# Designing a nanobody against a heavy-metal-associated domain

The target is a heavy-metal-associated domain-containing protein from Promicromonospora, and the sequence used may be a single domain of it.

Target sequence: MRTTELYVNTGTCEHCRRALFTELSAVPGVWRVRIDATSGLVTFRTLSPVDRTRVETAVTDAGFEVRAWR

The site spans a helix, neighboring strands and their loops. It offers the target's aromatic Phe21 and Trp31 among several arginines, including Arg17, Arg18, Arg32 and Arg34.

Starting nanobody: QVQLVESGGGSVQAGGSLRLSCAASGQTSRILSAGWFRQAPGKEREGVAALNIVRGTTYYADSVKGRFTVSLDNAKNTVYLQMNSLKPEDTALYYCAAEVVRDYEGYYYDGDDYWGQGTQVTVSA

In silico complex, binder last:
């Protein structure tokens, strides 16, 4: 499994972050999603290379913005 | 807490089929995803197939697509892996795993994974 990291906008509510967790966890092959509210760091494991577009769509569907991939 | 118990492993000749079962007990209503991983001697553990229960989406490794099917029986709290057209390269120790949802104060912690003990699958040429 590979670890993937990205940053999202900060200053969000807990309910918003729960939505982000749910949307990211539903992307096929994404596992072990973690969100650091202070830094905006999102970490997850992938079972195979994941399409960044699918991840970005999940992020925007949850009402967030991808600031950077790491 | 969630406990996972695998069964259904064994030896089979190439081209054969096996069905693995993973019975879940405990706080099963909080399971977000369940899936199957495998590890062959001298190799890293790899994801084989997974099911996200919330969205109903499935994942399959490229090496097993079209041959393996993951499914869930909610009434029995059991996840299955139907393995058809088995090949010698499918020989491995197969693990069931589940990801459980926890409280979201702050951020979600990785201690929420639960794993079975593994069941051996051996495919002869």
């Amino acid at each position: 499994m590979r670890t993937t990291e990205l940053y999202v906008n900060t200053g969000t509510c807990e309910h918003c972050r729960r939505a982000l967790f749910t949307e990211l966890s539903a992307v096929p092959g994404v596992w072990r999603v973690r969100i650091d509210a202070t830094s905006g760091l999102v970490t997850f494991r992938t079972l195979s290379p994941v399409d960044r577009t699918r991840v970005e769509t999940a992020v925007t569907d949850a009402g967030f913005e991808v600031r950077a991939w790491r | 807490q969630v406990q996972l118990v695998e069964s259904g492993g064994g030896s089979v000749q190439a081209g054969g089929s096996l069905r693995l079962s993973c019975a879940a007990s405990g706080q099963t209503s909080r399971i977000l995803s369940a899936g199957w991983f495998r590890q062959a001697p001298g190799k890293e553990r790899e994801g084989v197939a997974a099911l996200n229960i919330v969205r109903g989406t499935t994942y399959y490794a490229d090496s097993v697509k079209g041959r393996f099917t993951v499914s869930l029986d909610n009434a029995k709290n059991t996840v299955y892996l139907q393995m058809n057209s088995l090949k010698p390269e499918d020989t491995a120790l197969y693990y069931c795993a589940a990801e459980v949802v926890r409280d979201y104060e702050g951020y979600y912690y990785d201690g929420d994974d639960y794993w079975g003990q593994g069941t051996q699958v051996t495919v002869s040429a």

Numbering runs sequentially along each chain, without an antibody scheme. Every structure and outcome here is computed by a predictive model, and none is measured. Each candidate is made from, and compared with, the best design so far, called the incumbent. Mutations are always in the binder.

## 1. Tyr108→Val

Binder Tyr108, in CDR3, only grazes target Arg34 and Ile35. What happens when valine replaces it?

The mutation is predicted to be tolerated, with no advantage, so the starting design stays. Valine rests against target Arg34, and the ring it replaces seems to contribute little in this setting.

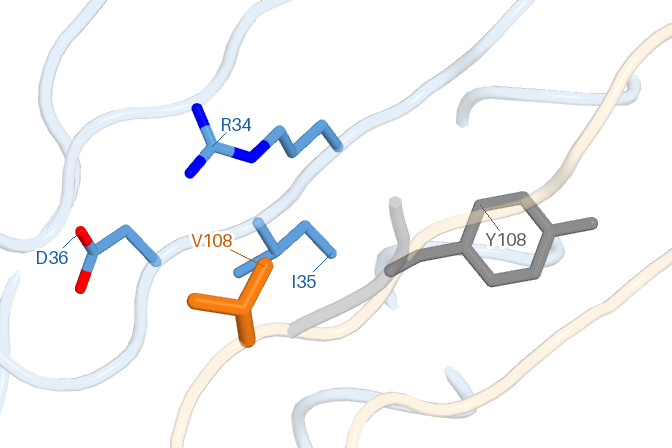
Tyr108→Val near target Arg34, Ile35 and Asp36, with the old binder laid onto the new pose, the old side chain gray, the new one orange and target residues blue. Only one of the repeated predictions is pictured each time, with dashes for its possible hydrogen bonds; the text follows the consensus of the predictions, so the two can differ.

## 2. Ser33→Leu

In CDR1, binder Ser33 lies against target Trp31. How does a larger, nonpolar leucine compare?

By the model, this candidate is about as likely to bind as the incumbent, and it is not kept. Leucine touches the same tryptophan. Binder Glu99 gains packing against target Arg32, while binder Asp110 loses its salt bridge to that arginine, changes that may offset each other.

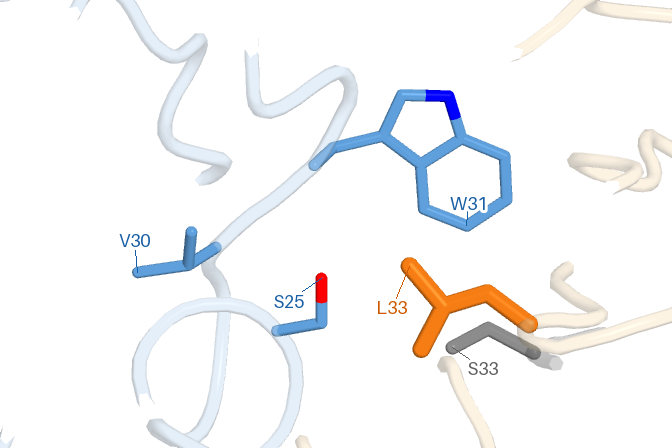
Ser33→Leu beside target Ser25, Val30 and Trp31.

## 3. Gly111→Ser

Binder Gly111, in CDR3, makes no lasting contact with the target. Does serine change anything?

Serine is predicted to improve binding and joins the incumbent. Its backbone hydrogen-bonds to target Arg32, and the backbone of binder Gly106 to target Arg17, although binder Asp110 loses its salt bridge to target Arg32. Since the new bonds use the backbone, serine may act by steadying a loop that glycine leaves flexible.

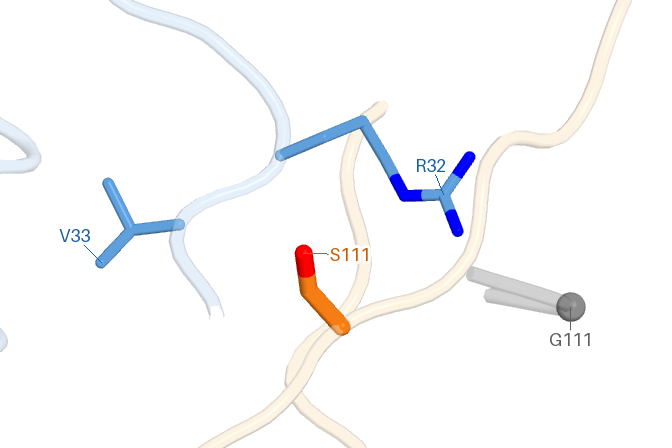
Gly111→Ser near target Arg32 and Val33, with the old binder laid onto the new pose.

## 4. Glu99→Leu

Binder Glu99, in CDR3, leans on target Trp31 and hydrogen-bonds to the backbone of target Arg32. What follows from exchanging its charged side chain for leucine?

The exchange is predicted to boost binding greatly, and it is carried forward. The hydrogen bond goes, but leucine packs against both target residues. Binder Ala97 also meets target Trp31, and binder Tyr107 reaches target Thr38. Burying a carboxylate is costly, so a hydrocarbon probably suits this place beside the indole ring better.

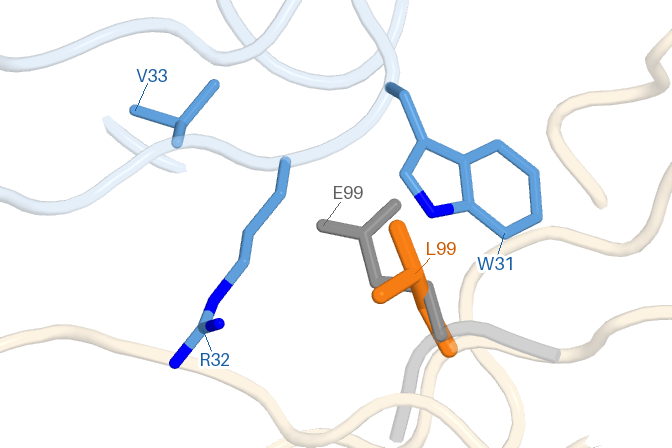
Glu99→Leu with target Trp31, Arg32 and Val33.

## 5. Asp110→Tyr

In the current incumbent, CDR3 residue Asp110 forms a salt bridge with target Arg32 and lies against target Arg34. How does tyrosine fare here?

The candidate is far less likely to bind, by the model, and is dropped. Tyrosine keeps the packing but cannot form the salt bridge. New bonds appear elsewhere, including a salt bridge from binder Asp112 to target Arg34, while packing is lost at target Arg17, Ser25 and Ala26. The likely causes are the missing charge between two arginines and a bulky ring that shifts the fit.

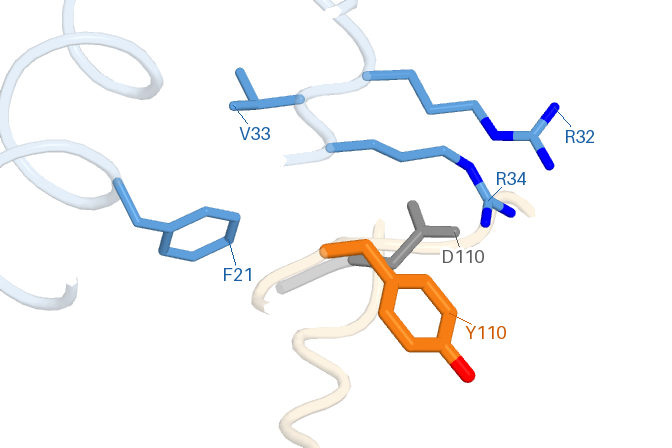
Asp110→Tyr among target Phe21, Arg32, Val33 and Arg34.

## 6. Ser33→Ile

Binder Ser33 still contacts target Trp31. What does isoleucine do in its place?

It is predicted to impair binding, so serine stays. Isoleucine touches the tryptophan too, but despite gains elsewhere, binder Leu32, Asn52 and Tyr104 lose their packing against target Ser25, Ala26 and Phe21, respectively. Its particular bulk may displace these neighbors, though the contacts do not settle why leucine is tolerated in the earlier background.

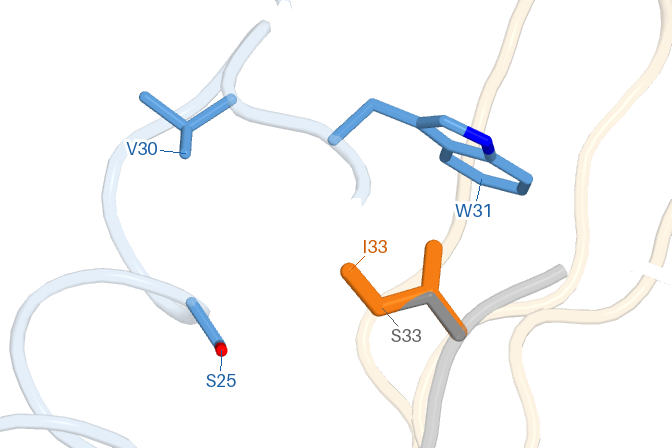
Ser33→Ile beside target Ser25, Val30 and Trp31.

## 7. Ser33→Asn, Val54→Ile, Leu99→Glu and Tyr107→Trp

Binder Ser33 touches target Trp31, binder Val54 in CDR2 brushes target Thr22, and binder Leu99 covers target Trp31 and Arg32. In CDR3, Tyr107 contacts target Arg17, Ala37 and Thr38, pairing backbones with the alanine. What comes of changing all four?

The set is predicted to be severely damaging and is discarded. Binder Asn33 keeps its contact and Glu99 resumes its original ones, but Ile54 and Trp107 have no stable partner. Packing is also lost at target Arg18, Phe21 and Ile35. Undoing candidate 4 probably explains part of the decline, though the other mutations may add to it.

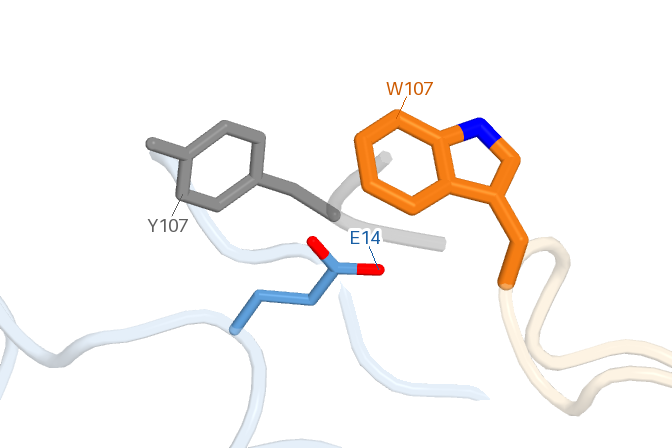
Tyr107→Trp with target Glu14, the old binder laid onto the new pose.

## 8. Asp113→Glu

Binder Asp113, late in CDR3, makes only glancing contact with target Met1, Trp31 and Arg32. Does the same charge on a longer side chain matter?

Glutamate is predicted to be advantageous and enters the incumbent. It forms salt bridges with target Arg32 and Arg45, while binder Tyr104 slips off target Phe21. The extra methylene apparently brings the carboxylate within reach of both arginines.

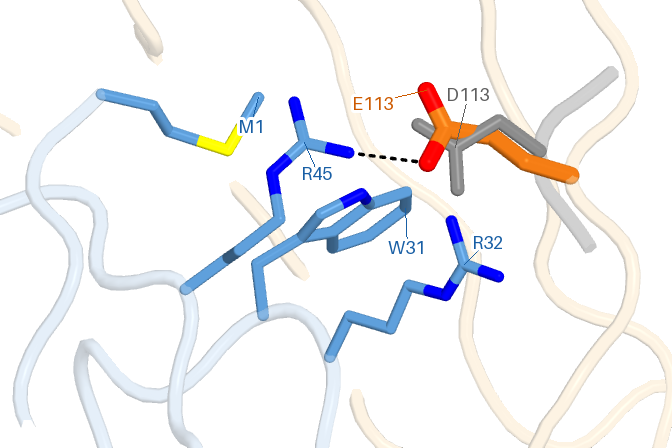
Asp113→Glu with target Met1, Trp31, Arg32 and Arg45.

## 9. Asn52→Thr

In CDR2, binder Asn52 hydrogen-bonds to the backbone of target Ser25 and sits against target Ala26. What is the effect of threonine, another small polar residue?

Predicted binding diminishes, and asparagine is retained. Threonine hardly reaches either target residue. Binder Thr57 also loses its bond to the backbone of target Ala26, although it gains contact with target Pro28. The amide of asparagine probably has a reach and geometry that the hydroxyl lacks.

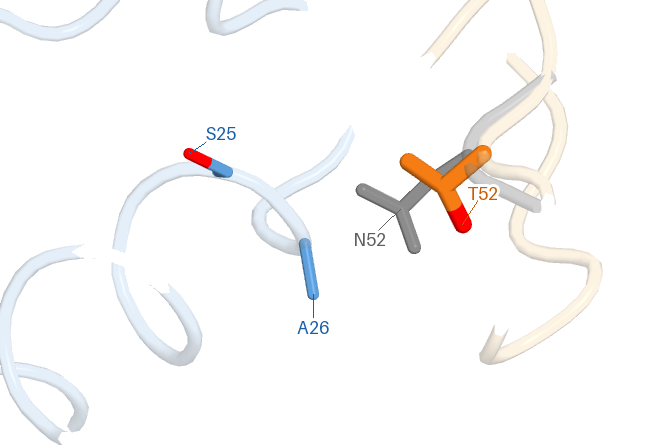
Asn52→Thr next to target Ser25 and Ala26.

## 10. Val54→Arg, Arg55→Gly, Tyr109→Lys and Glu113→Trp

Binder Val54 grazes target Thr22, while binder Arg55 pairs with target Glu23 and touches target Ala26. In CDR3, Tyr109 nestles among target Arg17, Arg18, Phe21 and Ile35, hydrogen-bonding to the first and pairing backbones with the last. Binder Glu113 bridges target Arg32 and Arg45. How do these replacements fare together?

By the model, the candidate is much less likely to bind, and the incumbent stands. No reliable arrangement of the complex emerges, so new contacts cannot be read. Removing salt bridges and placing lysine near arginines are plausible causes, but no single mutation can be blamed.

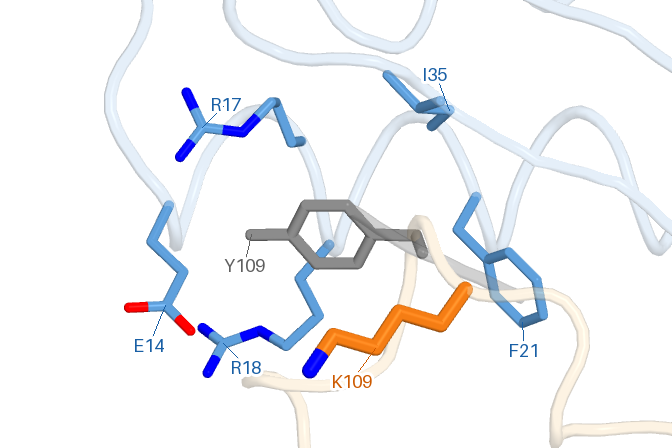
Tyr109→Lys with target Glu14, Arg17, Arg18, Phe21 and Ile35.

## 11. Tyr107→Val

Binder Tyr107 lies across target Arg17, Ala37 and Thr38 and shares a backbone hydrogen bond with the alanine. What if it shrinks to valine?

Predicted binding is essentially unchanged, and the incumbent remains. Valine keeps both the backbone bond and the packing at target Ala37, which suggests that these matter more than the ring's wider contacts.

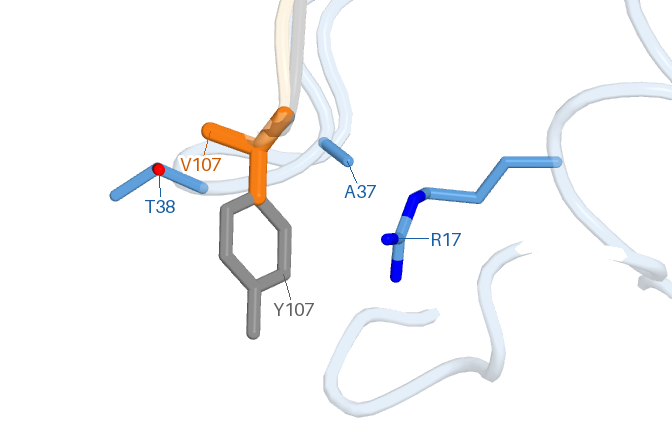
Tyr107→Val with target Arg17, Ala37 and Thr38.

## 12. Ser33→Thr

Binder Ser33 now only skims target Ser25 and Trp31. What does the added methyl group of threonine do?

Threonine is predicted to be tolerated but does not displace the incumbent. It settles against target Trp31 as binder Ala50 loses contact with that ring, which looks like an even trade.

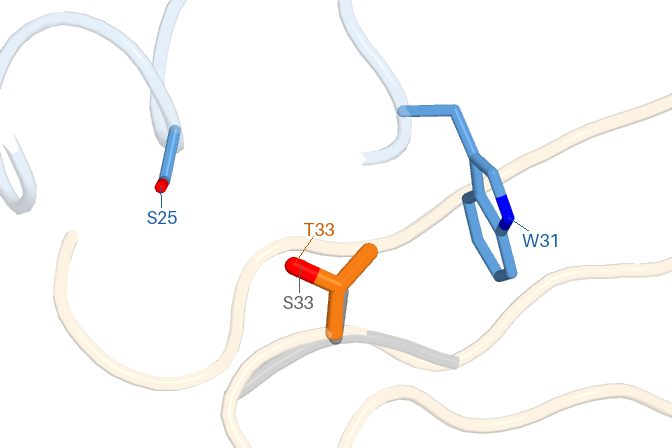
Ser33→Thr beside target Ser25 and Trp31.

## 13. Ser33→Gly, Tyr104→Glu, Tyr109→Phe and Glu113→Leu

Binder Ser33 lightly touches target Ser25 and Trp31, and binder Tyr104, in CDR3, rests on target Glu14 and Arg18. Binder Tyr109 spans the target's helix and Ile35, and binder Glu113 pairs with target Arg32 and Arg45. Where does this combination land?

It is predicted to impair binding sharply and is set aside. The model cannot place the binder with confidence, so contacts offer no explanation. Losing the glutamate favored in candidate 8 may contribute, but the effects cannot be separated.

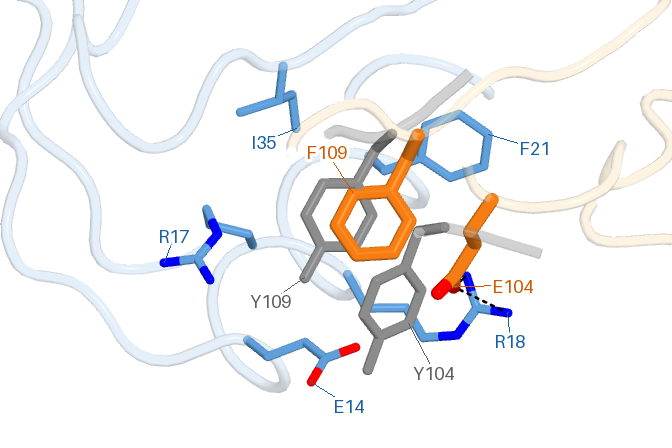
Tyr109→Phe and Tyr104→Glu with target Glu14, Arg17, Arg18, Phe21 and Ile35.

## 14. Val101→Pro

Binder Val101, in CDR3, packs against target Phe21. How does the loop take a proline?

The candidate is neither more nor less likely to bind, by the model, so valine stays. Proline meets the same phenylalanine, and either compact nonpolar residue seems adequate.

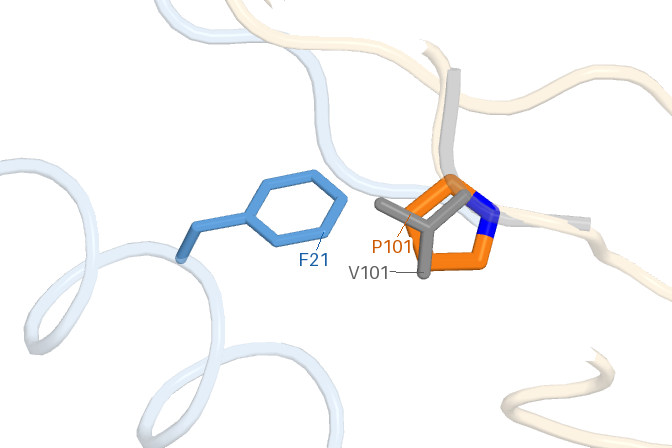
Val101→Pro next to target Phe21.

## 15. Val54→Trp

Binder Val54 scarcely reaches target Thr22. What difference does a much larger tryptophan make?

The mutation is predicted to be neutral and is not adopted. Tryptophan makes the same faint contact, suggesting that this position lies at the rim, where added bulk finds little to engage.

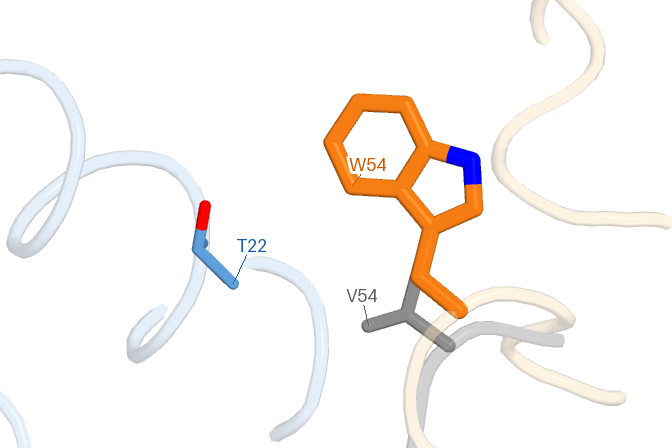
Val54→Trp near target Thr22.

## 16. Ala34→Phe, Tyr59→His, Tyr107→Thr and Tyr109→Asn

Binder Ala34, in CDR1, grazes target Trp31. In CDR2, Tyr59 covers target Pro28, Gly29, Leu47 and Ser48 and bonds to the leucine's backbone. Binder Tyr107 and Tyr109 contact the helix and pair backbones with target Ala37 and Ile35, respectively. What is the joint effect of replacing them?

Together the mutations are predicted to diminish binding, and none is kept. Binder Phe34 remains marginal, while His59 retains most of the packing and bonds to target Gly29 and Ser48. Binder Thr107 merely brushes target Glu14, and binder Asn109 keeps only the backbone bond. The CDR3 losses are a plausible cause, though this candidate does not isolate them.

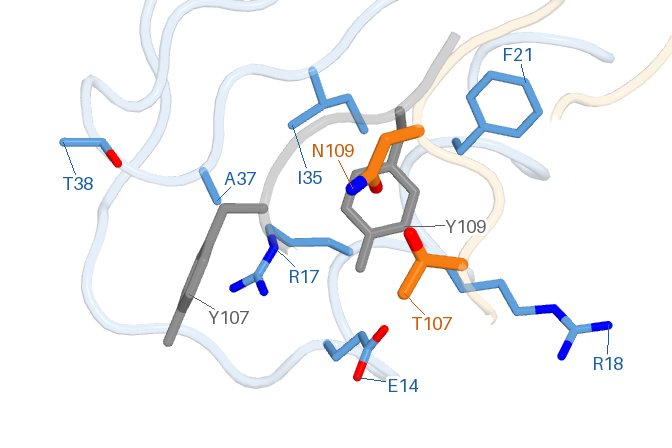
Tyr109→Asn and Tyr107→Thr with target Glu14, Arg17, Arg18, Phe21, Ile35, Ala37 and Thr38.

## 17. Leu32→Met, Ser33→Thr, Val101→Pro and Tyr107→Val

In CDR1, binder Leu32 contacts target Phe21 and Ser25, and binder Ser33 skims target Ser25 and Trp31. Binder Val101 meets target Phe21, and binder Tyr107 lies over target Arg17, Ala37 and Thr38. What happens when methionine accompanies three individually tolerated mutations?

The combination is predicted to improve binding and becomes the incumbent. Binder Met32 and Pro101 keep their predecessors' contacts, and Thr33 presses on target Trp31 as binder Ala50 leaves it. Binder Val107 touches target Ala37 and Thr38 with its backbone bond intact. Small adjustments in fit may add up, but methionine is not tested alone and cannot take the credit.

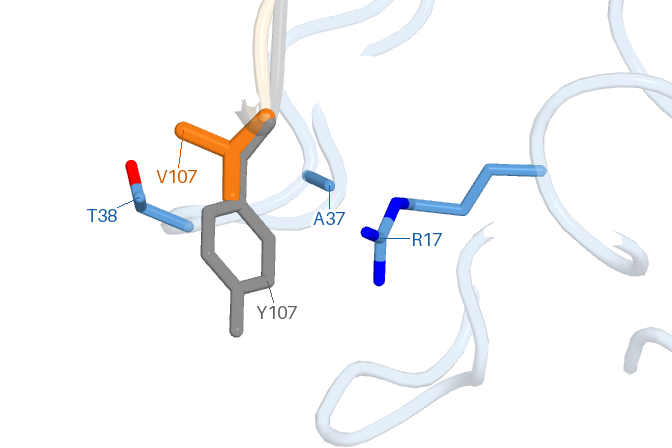
Tyr107→Val beside target Arg17, Ala37 and Thr38.

## 18. Tyr109→Asp

Binder Tyr109 packs among target Arg17, Arg18, Phe21 and Ile35, with hydrogen bonds to target Arg17 and the isoleucine's backbone. How does an acidic side chain compare beside these arginines?

Aspartate is predicted to be damaging, so tyrosine stays. Only the backbone bond to target Ile35 survives at this position. Neighboring binder residues find new contacts with target Glu14 and Arg18, but binder Val107 loses its bond to target Ala37. Complementary charge apparently cannot replace a ring that fills the space between helix and strand.

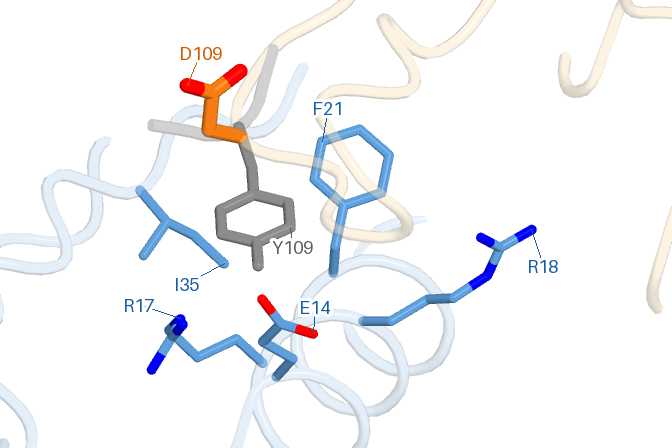
Tyr109→Asp with target Glu14, Arg17, Arg18, Phe21 and Ile35.

## The resulting design

Candidate 17 is the best overall and, by the model, far more likely to bind than the start. It carries Leu32→Met, Ser33→Thr, Glu99→Leu, Val101→Pro, Tyr107→Val, Gly111→Ser and Asp113→Glu, and its interface is predicted with confidence.

Final sequence: QVQLVESGGGSVQAGGSLRLSCAASGQTSRIMTAGWFRQAPGKEREGVAALNIVRGTTYYADSVKGRFTVSLDNAKNTVYLQMNSLKPEDTALYYCAALVPRDYEGVYYDSDEYWGQGTQVTVSA

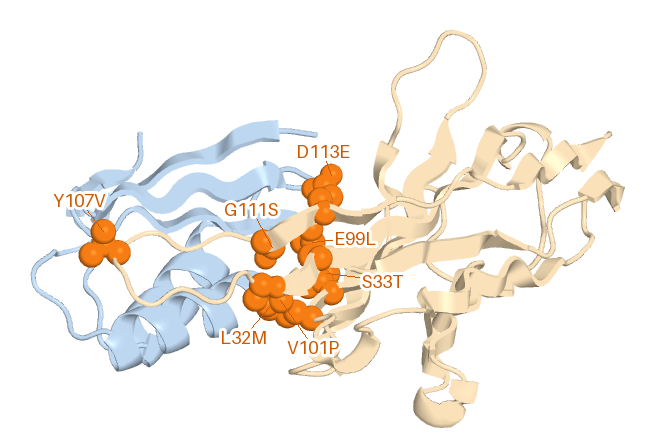
The final complex, with the target pale blue, the binder pale orange and side chains that differ from the start as orange spheres.

## What this target wants from a binder

Around target Trp31, the predictions favor nonpolar packing, above all leucine rather than glutamate at binder position 99, alongside binder Phe37 and Ala97. Serine or threonine suits binder position 33. Against target Phe21, they favor binder Tyr109, accompanied by nonpolar residues at 32 and 101.

Near target Arg32 and Arg45, the predictions favor acids with suitable reach: binder Asp110 and Glu113. Backbone hydrogen bonds also feature, made by binder Val107, Tyr109 and Ser111 and by the side chain of binder Asn52. Binder Arg55 and Tyr59 make further contacts, though neither is tested alone.

The single changes predicted to impair binding, and so best avoided, are isoleucine at binder position 33, threonine at 52, aspartate at 109 and tyrosine at 110. Binder positions 54, 107 and 108 appear more forgiving, and mutations that are neutral alone can still belong to a favored combination.